Interface preferences of a minibinder against a DUF4252 protein

The target is a DUF4252 domain-containing protein from Sphingobacteriaceae. Its site centers on a helical surface of acidic and hydrophobic side chains, bordered by strands and loops.

Target sequence: MKVLISFLLLILSTSLRAQESIPKDYNKDIRYIQSFIADLADENKAIDIILSQYLIVENPSDEIYDYLEVSLQEVRINLMAKNLKEIEYIPYNKMPKKEIRDIDPEDLDTDNMYFLQYRKRQMLAVYLENDKVGSLTLVSKGNNLAHFVLY

Starting 72-residue minibinder: DEDDPFGVLVSLDHLKILLEFYKKMAKKRGGFISKEELEEIIEDFEEKIEEAEENGDKPVYVELPFNFYIVV

Predicted starting complex, target first:
């Protein structure tokens, strides 16, 4: 009993310190994602222009661009019923643990992962790389886990 | 469904736009989403459009399959 309690407190203390470790300044990244969202919500801005301005595509192909154009069109449609000022931009490291335990970061930097919520509901996940969007595609990998897929 | 955290209320016109995109993708070699999965999405969206047209062209709750937790 006492040994188990001491071990549990040590595990809890370690989690609290990891949670309190020096937070990255997320403001630059959030402002960038906000401009991405604002452009997606603007029907006068062509999807292919937004794609070229914001996304990193390392493996270009007709299939990847067709996929991304549909994905961005879905985001645009999702935004049409929303007040953009109500969107919350939450870094991975500030998410409640139970809301992200299904996310397997693999070798990606969690300081570059952002979750967008609208009225407490998840609406989009974004991974930034080199000050651009490296992924907005979160795919199930089995075992109740999902991971970001790059392009 | 309003209780689905990933559901989005989508107009009939937007459902038709999305359906056209999914059909175009299904004609090509697969990428992140298999042809079989695209065909399931297409069938689901066709059913939802038919129901909306029978119900006065009302918006429909759908999951947007290329956004968040896309199955591959």
């Amino acid at each position: 009993m006492k040994v188990l309690i001491s071990f549990l407190l040590l595990i809890l203390s370690t989690s609290l310190r990891a949670q309190e470790s020096i937070p990255k300044d997320y403001n630059k990244d959030i402002r960038y994602i906000q401009s991405f969202i604002a452009d997606l919500a603007d029907e006068n801005k062509a999807i292919d222009i937004i794609l070229s301005q914001y996304l990193i595509v390392e493996n270009p192909s007709d299939e990847i661009y067709d996929y991304l154009e549909v994905s961005l069109q879905e985001v645009r449609i999702n935004l049409m019923a929303k007040n953009l000022k109500e969107i919350e931009y939450i870094p991975y490291n500030k998410m409640p643990k139970k809301e992200i335990r299904d996310i397997d970061p693999e070798d990606l930097d969690t300081d570059n992962m952002y979750f967008l919520q609208y009225r407490k509901r998840q609406m989009l996940a974004v991974y930034l790389e080199n000050d651009k969007v490296g992924s907005l595609t979160l795919v199930s990998k089995g075992n109740n886990l999902a991971h970001f897929v790059l392009y | 469904d309003e209780d689905d955290p990933f559901g989005v209320l989508v107009s009939l016109d937007h459902l038709k736009i999305l359906l056209e995109f999914y059909k175009k993708m299904a004609k090509k070699r697969g990428g992140f989403i298999s042809k079989e999965e695209l065909e399931e999405i297409i069938e689901d969206f066709e059913e939802k459009i038919e129901e909306a047209e029978e119900n006065g062209d009302k918006p429909v709750y759908v999951e947007l399959p290329f956004n968040f937790y896309i199955v591959v």

Initially, the binder's first helix lies against the target from Asp66 to Met80, while binder Tyr22 and the loop residues Phe66 and Asn67 hydrogen-bond to target Glu74. Each variant derives from the best design so far, the working design, and is compared with it. All structures and binding outcomes are computer predictions, not measurements.

1. The variant E2K, F66M, V72L is a far poorer predicted binder. In the starting binder's loops, Glu2 hydrogen-bonds through its backbone to target Arg121, Phe66 rests against target Tyr67, Val70, Ser71 and Glu74, and Val72 has no stable contact. The variant cannot be placed reliably, leaving the cause unresolved.

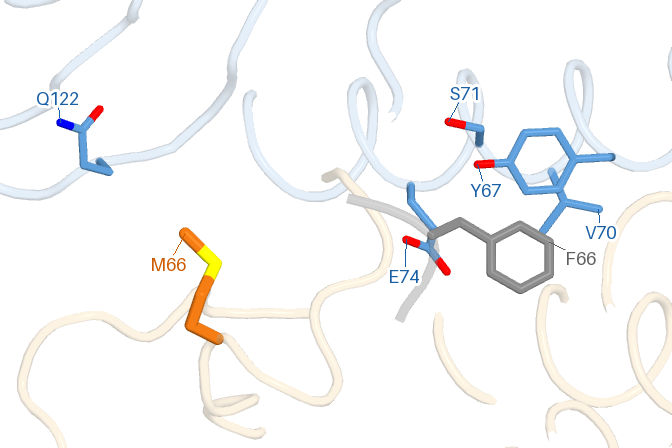
F66M overlaid on the earlier pose near target Tyr67, Val70 and Glu74, with the old side chain gray, the new orange and target residues blue. The close-ups each come from a single predicted structure, whose polar contacts are dashed; a bond that most other predictions lack is treated as absent in the text.

2. Y22G with F66Y is strongly disfavored by the calculation, and no dependable binding geometry emerges. Glycine removes the helical side chain that meets target Val70 and Glu74, while Tyr66 adds a hydroxyl to a closely packed ring. Either could be responsible.

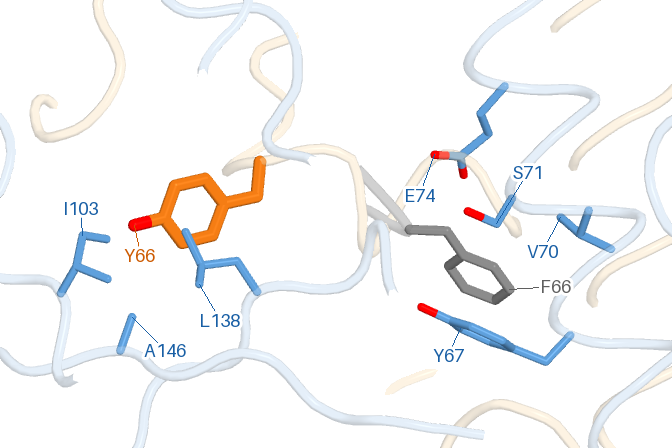
F66Y overlaid on the earlier pose near target Tyr67, Val70, Ser71 and Glu74.

3. F68R with V71D gives a better predicted binder and becomes the working design. In the binder's terminal loop, position 68 gives up faint contacts with target Leu124 and Leu138, previously unengaged position 71 grazes target Asp102, and Ile70 gains target Ala146. Charged residues may suit these loosely engaged positions, though their effects cannot be separated.

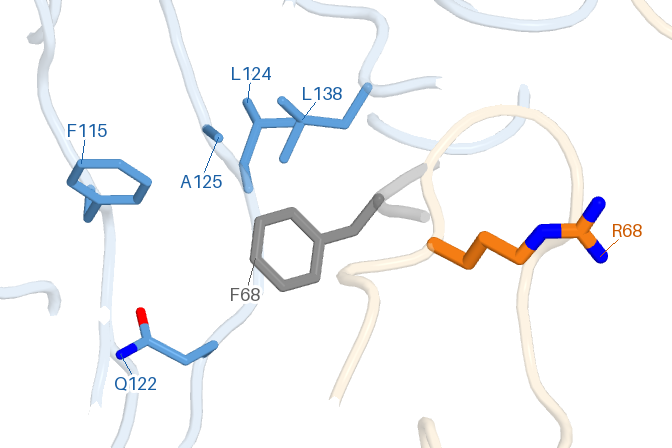
F68R near target Gln122, Leu124 and Leu138.

4. F6N leaves predicted binding about the same and is not retained. This loop position loses a marginal contact with target Arg121, and binder Pro5 loses its backbone hydrogen bond to that residue, suggesting that neither contributes much.

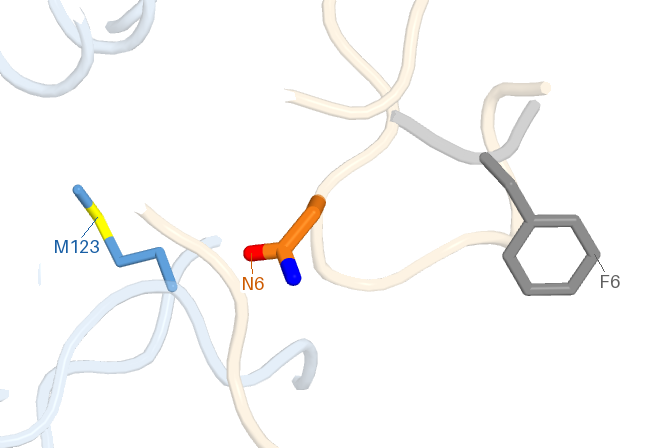
F6N near target Met123, with the old binder overlaid on the new pose.

5. The calculation strongly disfavors Y22I with D71E and yields no reliable placement. Isoleucine cannot reproduce the hydrogen bond from binder Tyr22 to target Glu74, whereas binder Asp71 only brushes target Asp102. Losing tyrosine is a plausible cause, but it is not isolated.

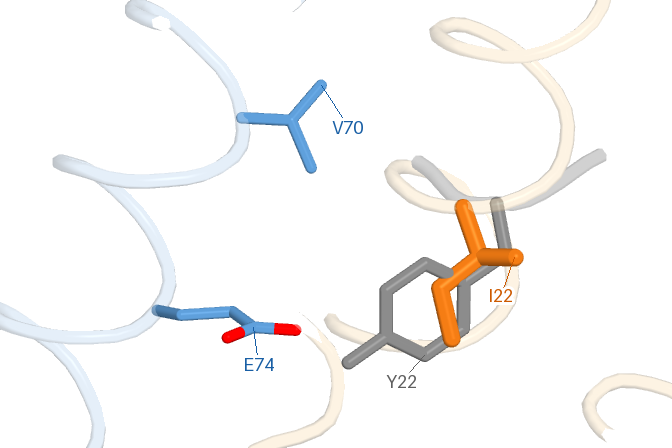
Y22I overlaid on the earlier pose near target Val70 and Glu74.

6. Combining F32L and N67P produces a poorer predicted binder. The smaller loop residue Leu32 keeps target Tyr67, Val149 and Tyr151 but loses Ile64. Binder Pro67, which cannot donate hydrogen bonds, replaces those to target Ser71 and Glu74 with packing against Ser71, Val75, Leu124 and Leu136. A new salt bridge from binder Lys24 to target Asp66 apparently fails to compensate.

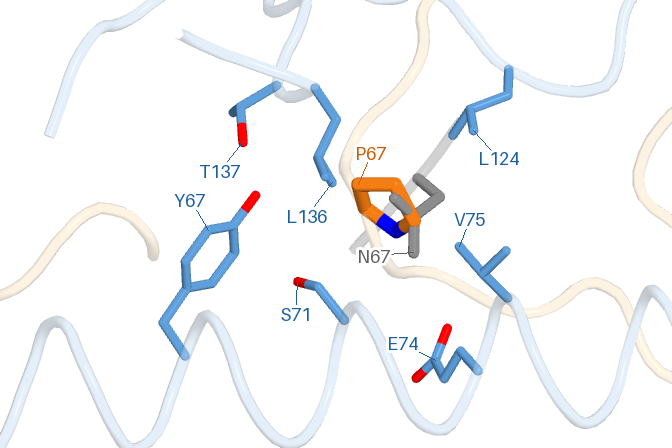
N67P near target Ser71, Glu74, Val75 and Leu124.

7. L18F is heavily disfavored by the calculation. This first-helix position still contacts target Glu74 and Ile77, but binder Tyr22 and Ile70 lose target Val70 and Ala146, respectively, and binder Lys28 loses its salt bridge to target Asp66. The larger ring probably disturbs how the helix sits.

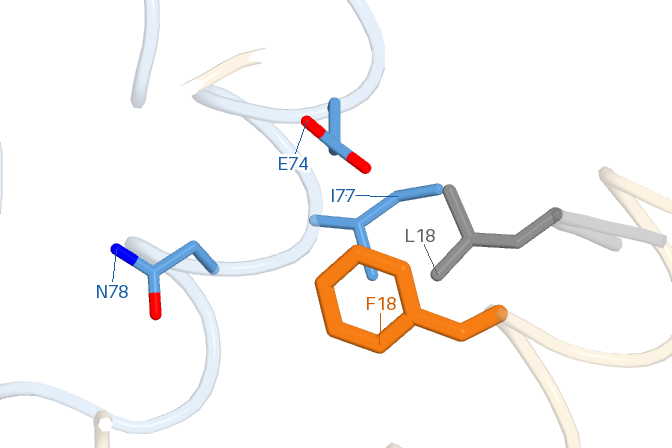
L18F near target Glu74, Ile77 and Asn78.

8. F66I makes a far better predicted binder and is carried forward. The loop residue gives up target Val70 but retains Tyr67, Ser71 and Glu74, including its backbone hydrogen bond to Glu74. Binder Pro5 now packs against target Arg121 and shifts its backbone hydrogen bonding to target Asn78 and Lys82. A compact, branched side chain may let the binder settle more favorably.

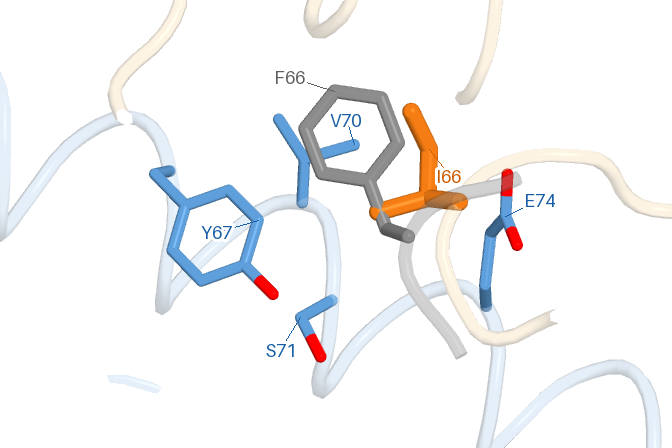
F66I near target Tyr67, Val70, Ser71 and Glu74.

9. With F32I, predicted binding is essentially unchanged, and the working design stands. Isoleucine keeps target Tyr67 and Thr137 but loses the ring's reach to Ile64, Val139, Val149 and Tyr151. New contacts from binder Leu18 to target Gln73 and binder Ile33 to target Tyr67 may offset this.

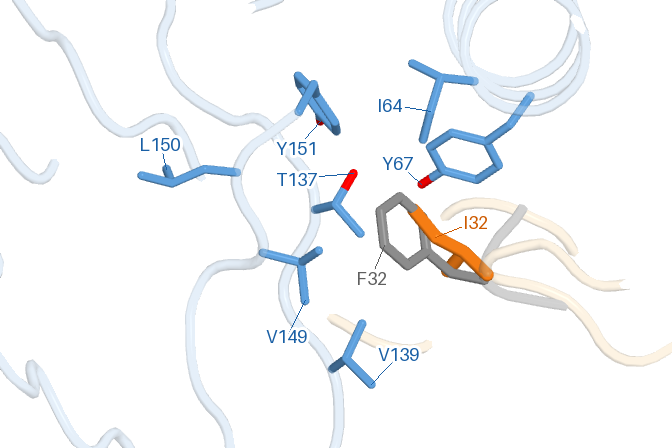
F32I near target Ile64, Tyr67, Thr137 and Tyr151.

10. K24R is neither favored nor disfavored by the calculation and is set aside. This helical position keeps its packing against target Asp66 and its salt bridge to Glu69, but loses the bridge to Asp66. Either positive side chain seems to suit this acidic patch.

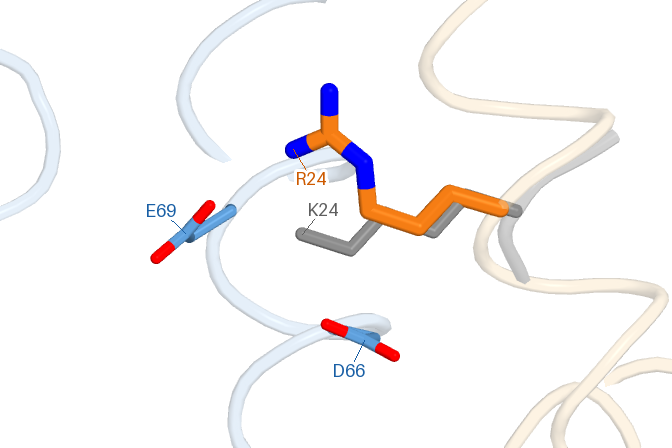
K24R near target Asp66 and Glu69.

11. I66A yields a much poorer predicted binder. Alanine makes backbone hydrogen bonds to target Tyr67 and Glu74 but packs only against Ser71, and binder Pro5 loses its bonds to target Asn78 and Lys82. Position 66 appears to need hydrophobic bulk, with isoleucine fitting better than either a methyl group or a phenyl ring.

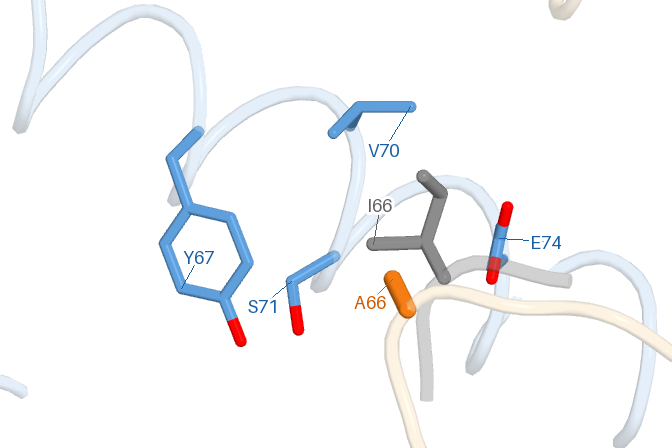
I66A near target Tyr67, Ser71 and Glu74.

12. Together, Y22F, K24G and Y69W are strongly disfavored by the calculation. The binder's helix loses the hydroxyl that bonds to target Glu74 and the charge that pairs with Asp66 and Glu69, while a larger ring replaces binder Tyr69 beside target Gln122 and Leu138. No trustworthy complex results, and the effects remain entangled.

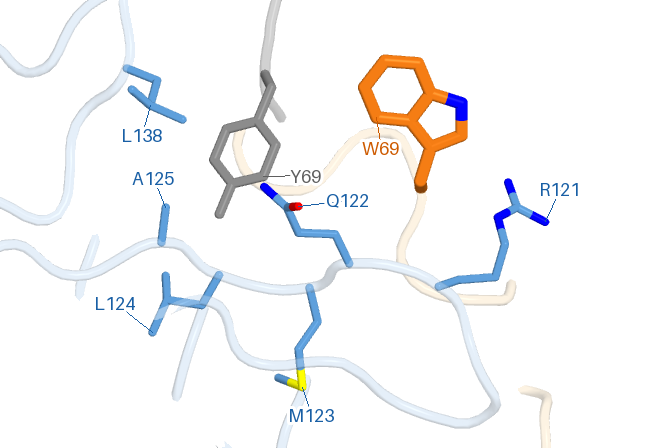
Y69W overlaid on the earlier pose near target Gln122 and Leu138.

13. The L18G variant is a far poorer predicted binder, with no well-defined position on the target. Glycine removes the packing against target Glu74 and Ile77 and may destabilize the helix. Taken with L18F, this suggests a preference for leucine's intermediate size.

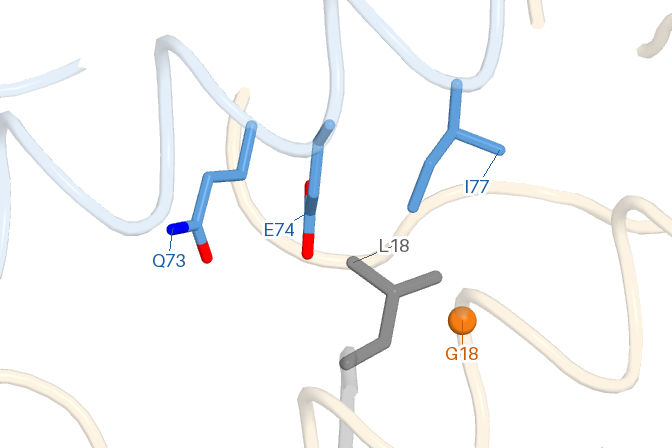
L18G near target Gln73, Glu74 and Ile77.

14. R29S gives a comparable predicted binder and is not adopted. Arginine in this loop lies against target Glu63, which the shorter serine scarcely reaches, so that contact appears dispensable.

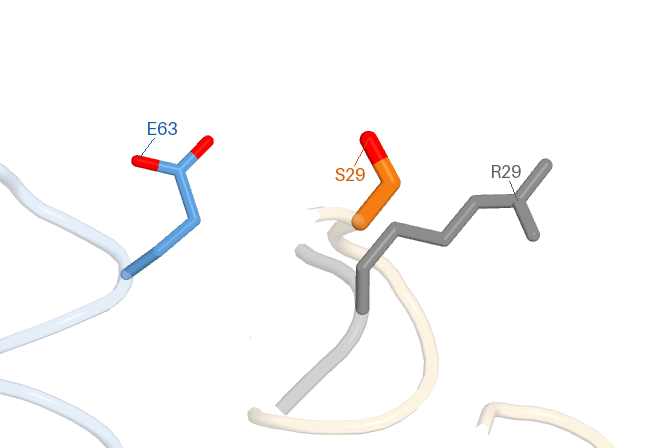
R29S near target Glu63.

15. The combination F21R, P59L, Y69V is favored by the calculation and becomes the working design. Helical Arg21 preserves phenylalanine's packing against target Val70 and Gln73, adding a salt bridge to Glu69 and a hydrogen bond to Gln73. Binder Val69 keeps target Leu138 and trades Gln122 for Ser140, while binder position 59, in the second strand, stays off the interface. Arginine's long chain and charged tip plausibly suit this mixed surface, but no variant tests it alone.

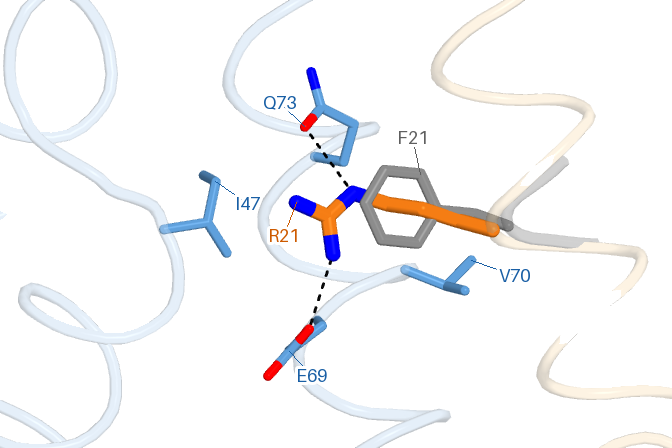
F21R near target Glu69, Val70 and Gln73.

16. Introducing M25I, G30K and F45Y gives a much poorer predicted binder. Ile25 in the first helix keeps target Asp66 and Tyr67 but loses Val70. At previously unengaged binder positions, loop Lys30 grazes target Glu63 and second-helix Tyr45 hydrogen-bonds to target Glu74, while binder His14 loses its bond to target Glu43. Isoleucine's shorter reach or crowding near Glu74 might explain the result.

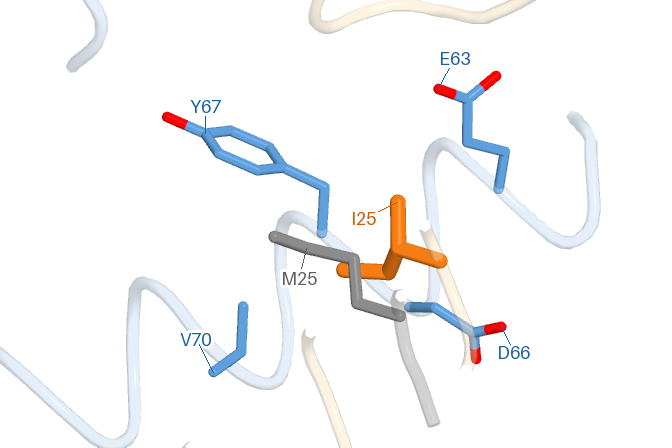
M25I near target Asp66, Tyr67 and Val70.

17. R68V with D71E is strongly disfavored by the calculation. Before and after, these loop positions only skim target Leu138 and Ser140, respectively, so their own contacts do not explain the outcome. Elsewhere, binder Val8 loses target Ala81, and binder Arg21 loses its packing against target Glu69 and its hydrogen bond to Gln73.

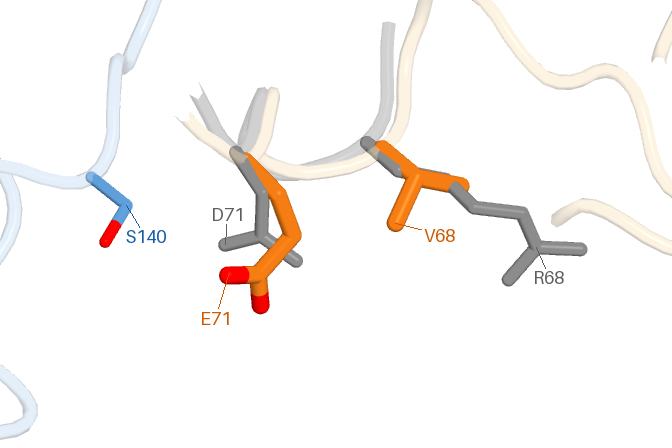
R68V and D71E near target Ser140.

The best design overall is variant 15, a far better predicted binder than the starting design. It carries F21R, P59L, F66I, F68R, Y69V and V71D.

Final sequence: DEDDPFGVLVSLDHLKILLERYKKMAKKRGGFISKEELEEIIEDFEEKIEEAEENGDKLVYVELPINRVIDV

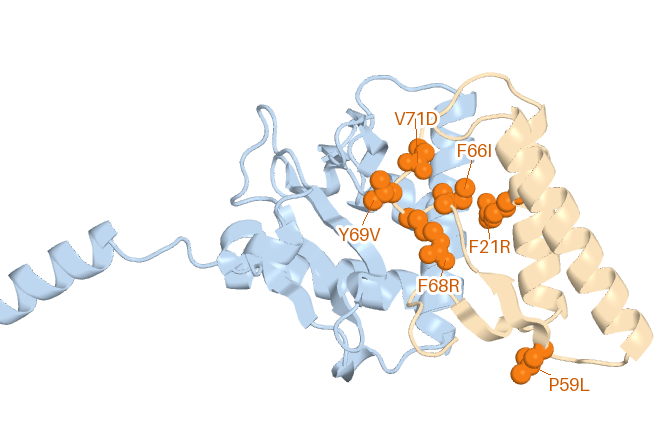
The final complex, with the target pale blue, the binder pale orange and side chains that differ from the start as orange spheres.

The predictions favor a binder that covers the target helix around Tyr67, Val70, Glu74 and Ile77 with closely fitted hydrophobic side chains. The clearest evidence is for binder Leu18 and Ile66, where both phenylalanine and a very small residue fare much worse. Binder Tyr22 and Asn67 supply hydrogen bonds to target Glu74 and Ser71, respectively, and binder Met25 reaches target Val70. These three seem worth preserving, although each is changed only alongside other mutations. Backbone hydrogen bonds from binder Pro5 and Ile70 secure the two ends of the chain in the model.

Around this core, the favored design presents positive side chains at binder positions 21, 24 and 28 to target Asp66 and Glu69, and a hydrophobic one at position 32, where phenylalanine and isoleucine serve about equally. Binder positions 6 and 29 tolerate the polar substitutions tried. The predictions argue against replacing the binder's Arg68 and Asp71 pair with valine and glutamate, stripping its hydrogen-bonding groups near target Ser71 and Glu74, and, above all, overfilling or hollowing out binder positions 18 and 66.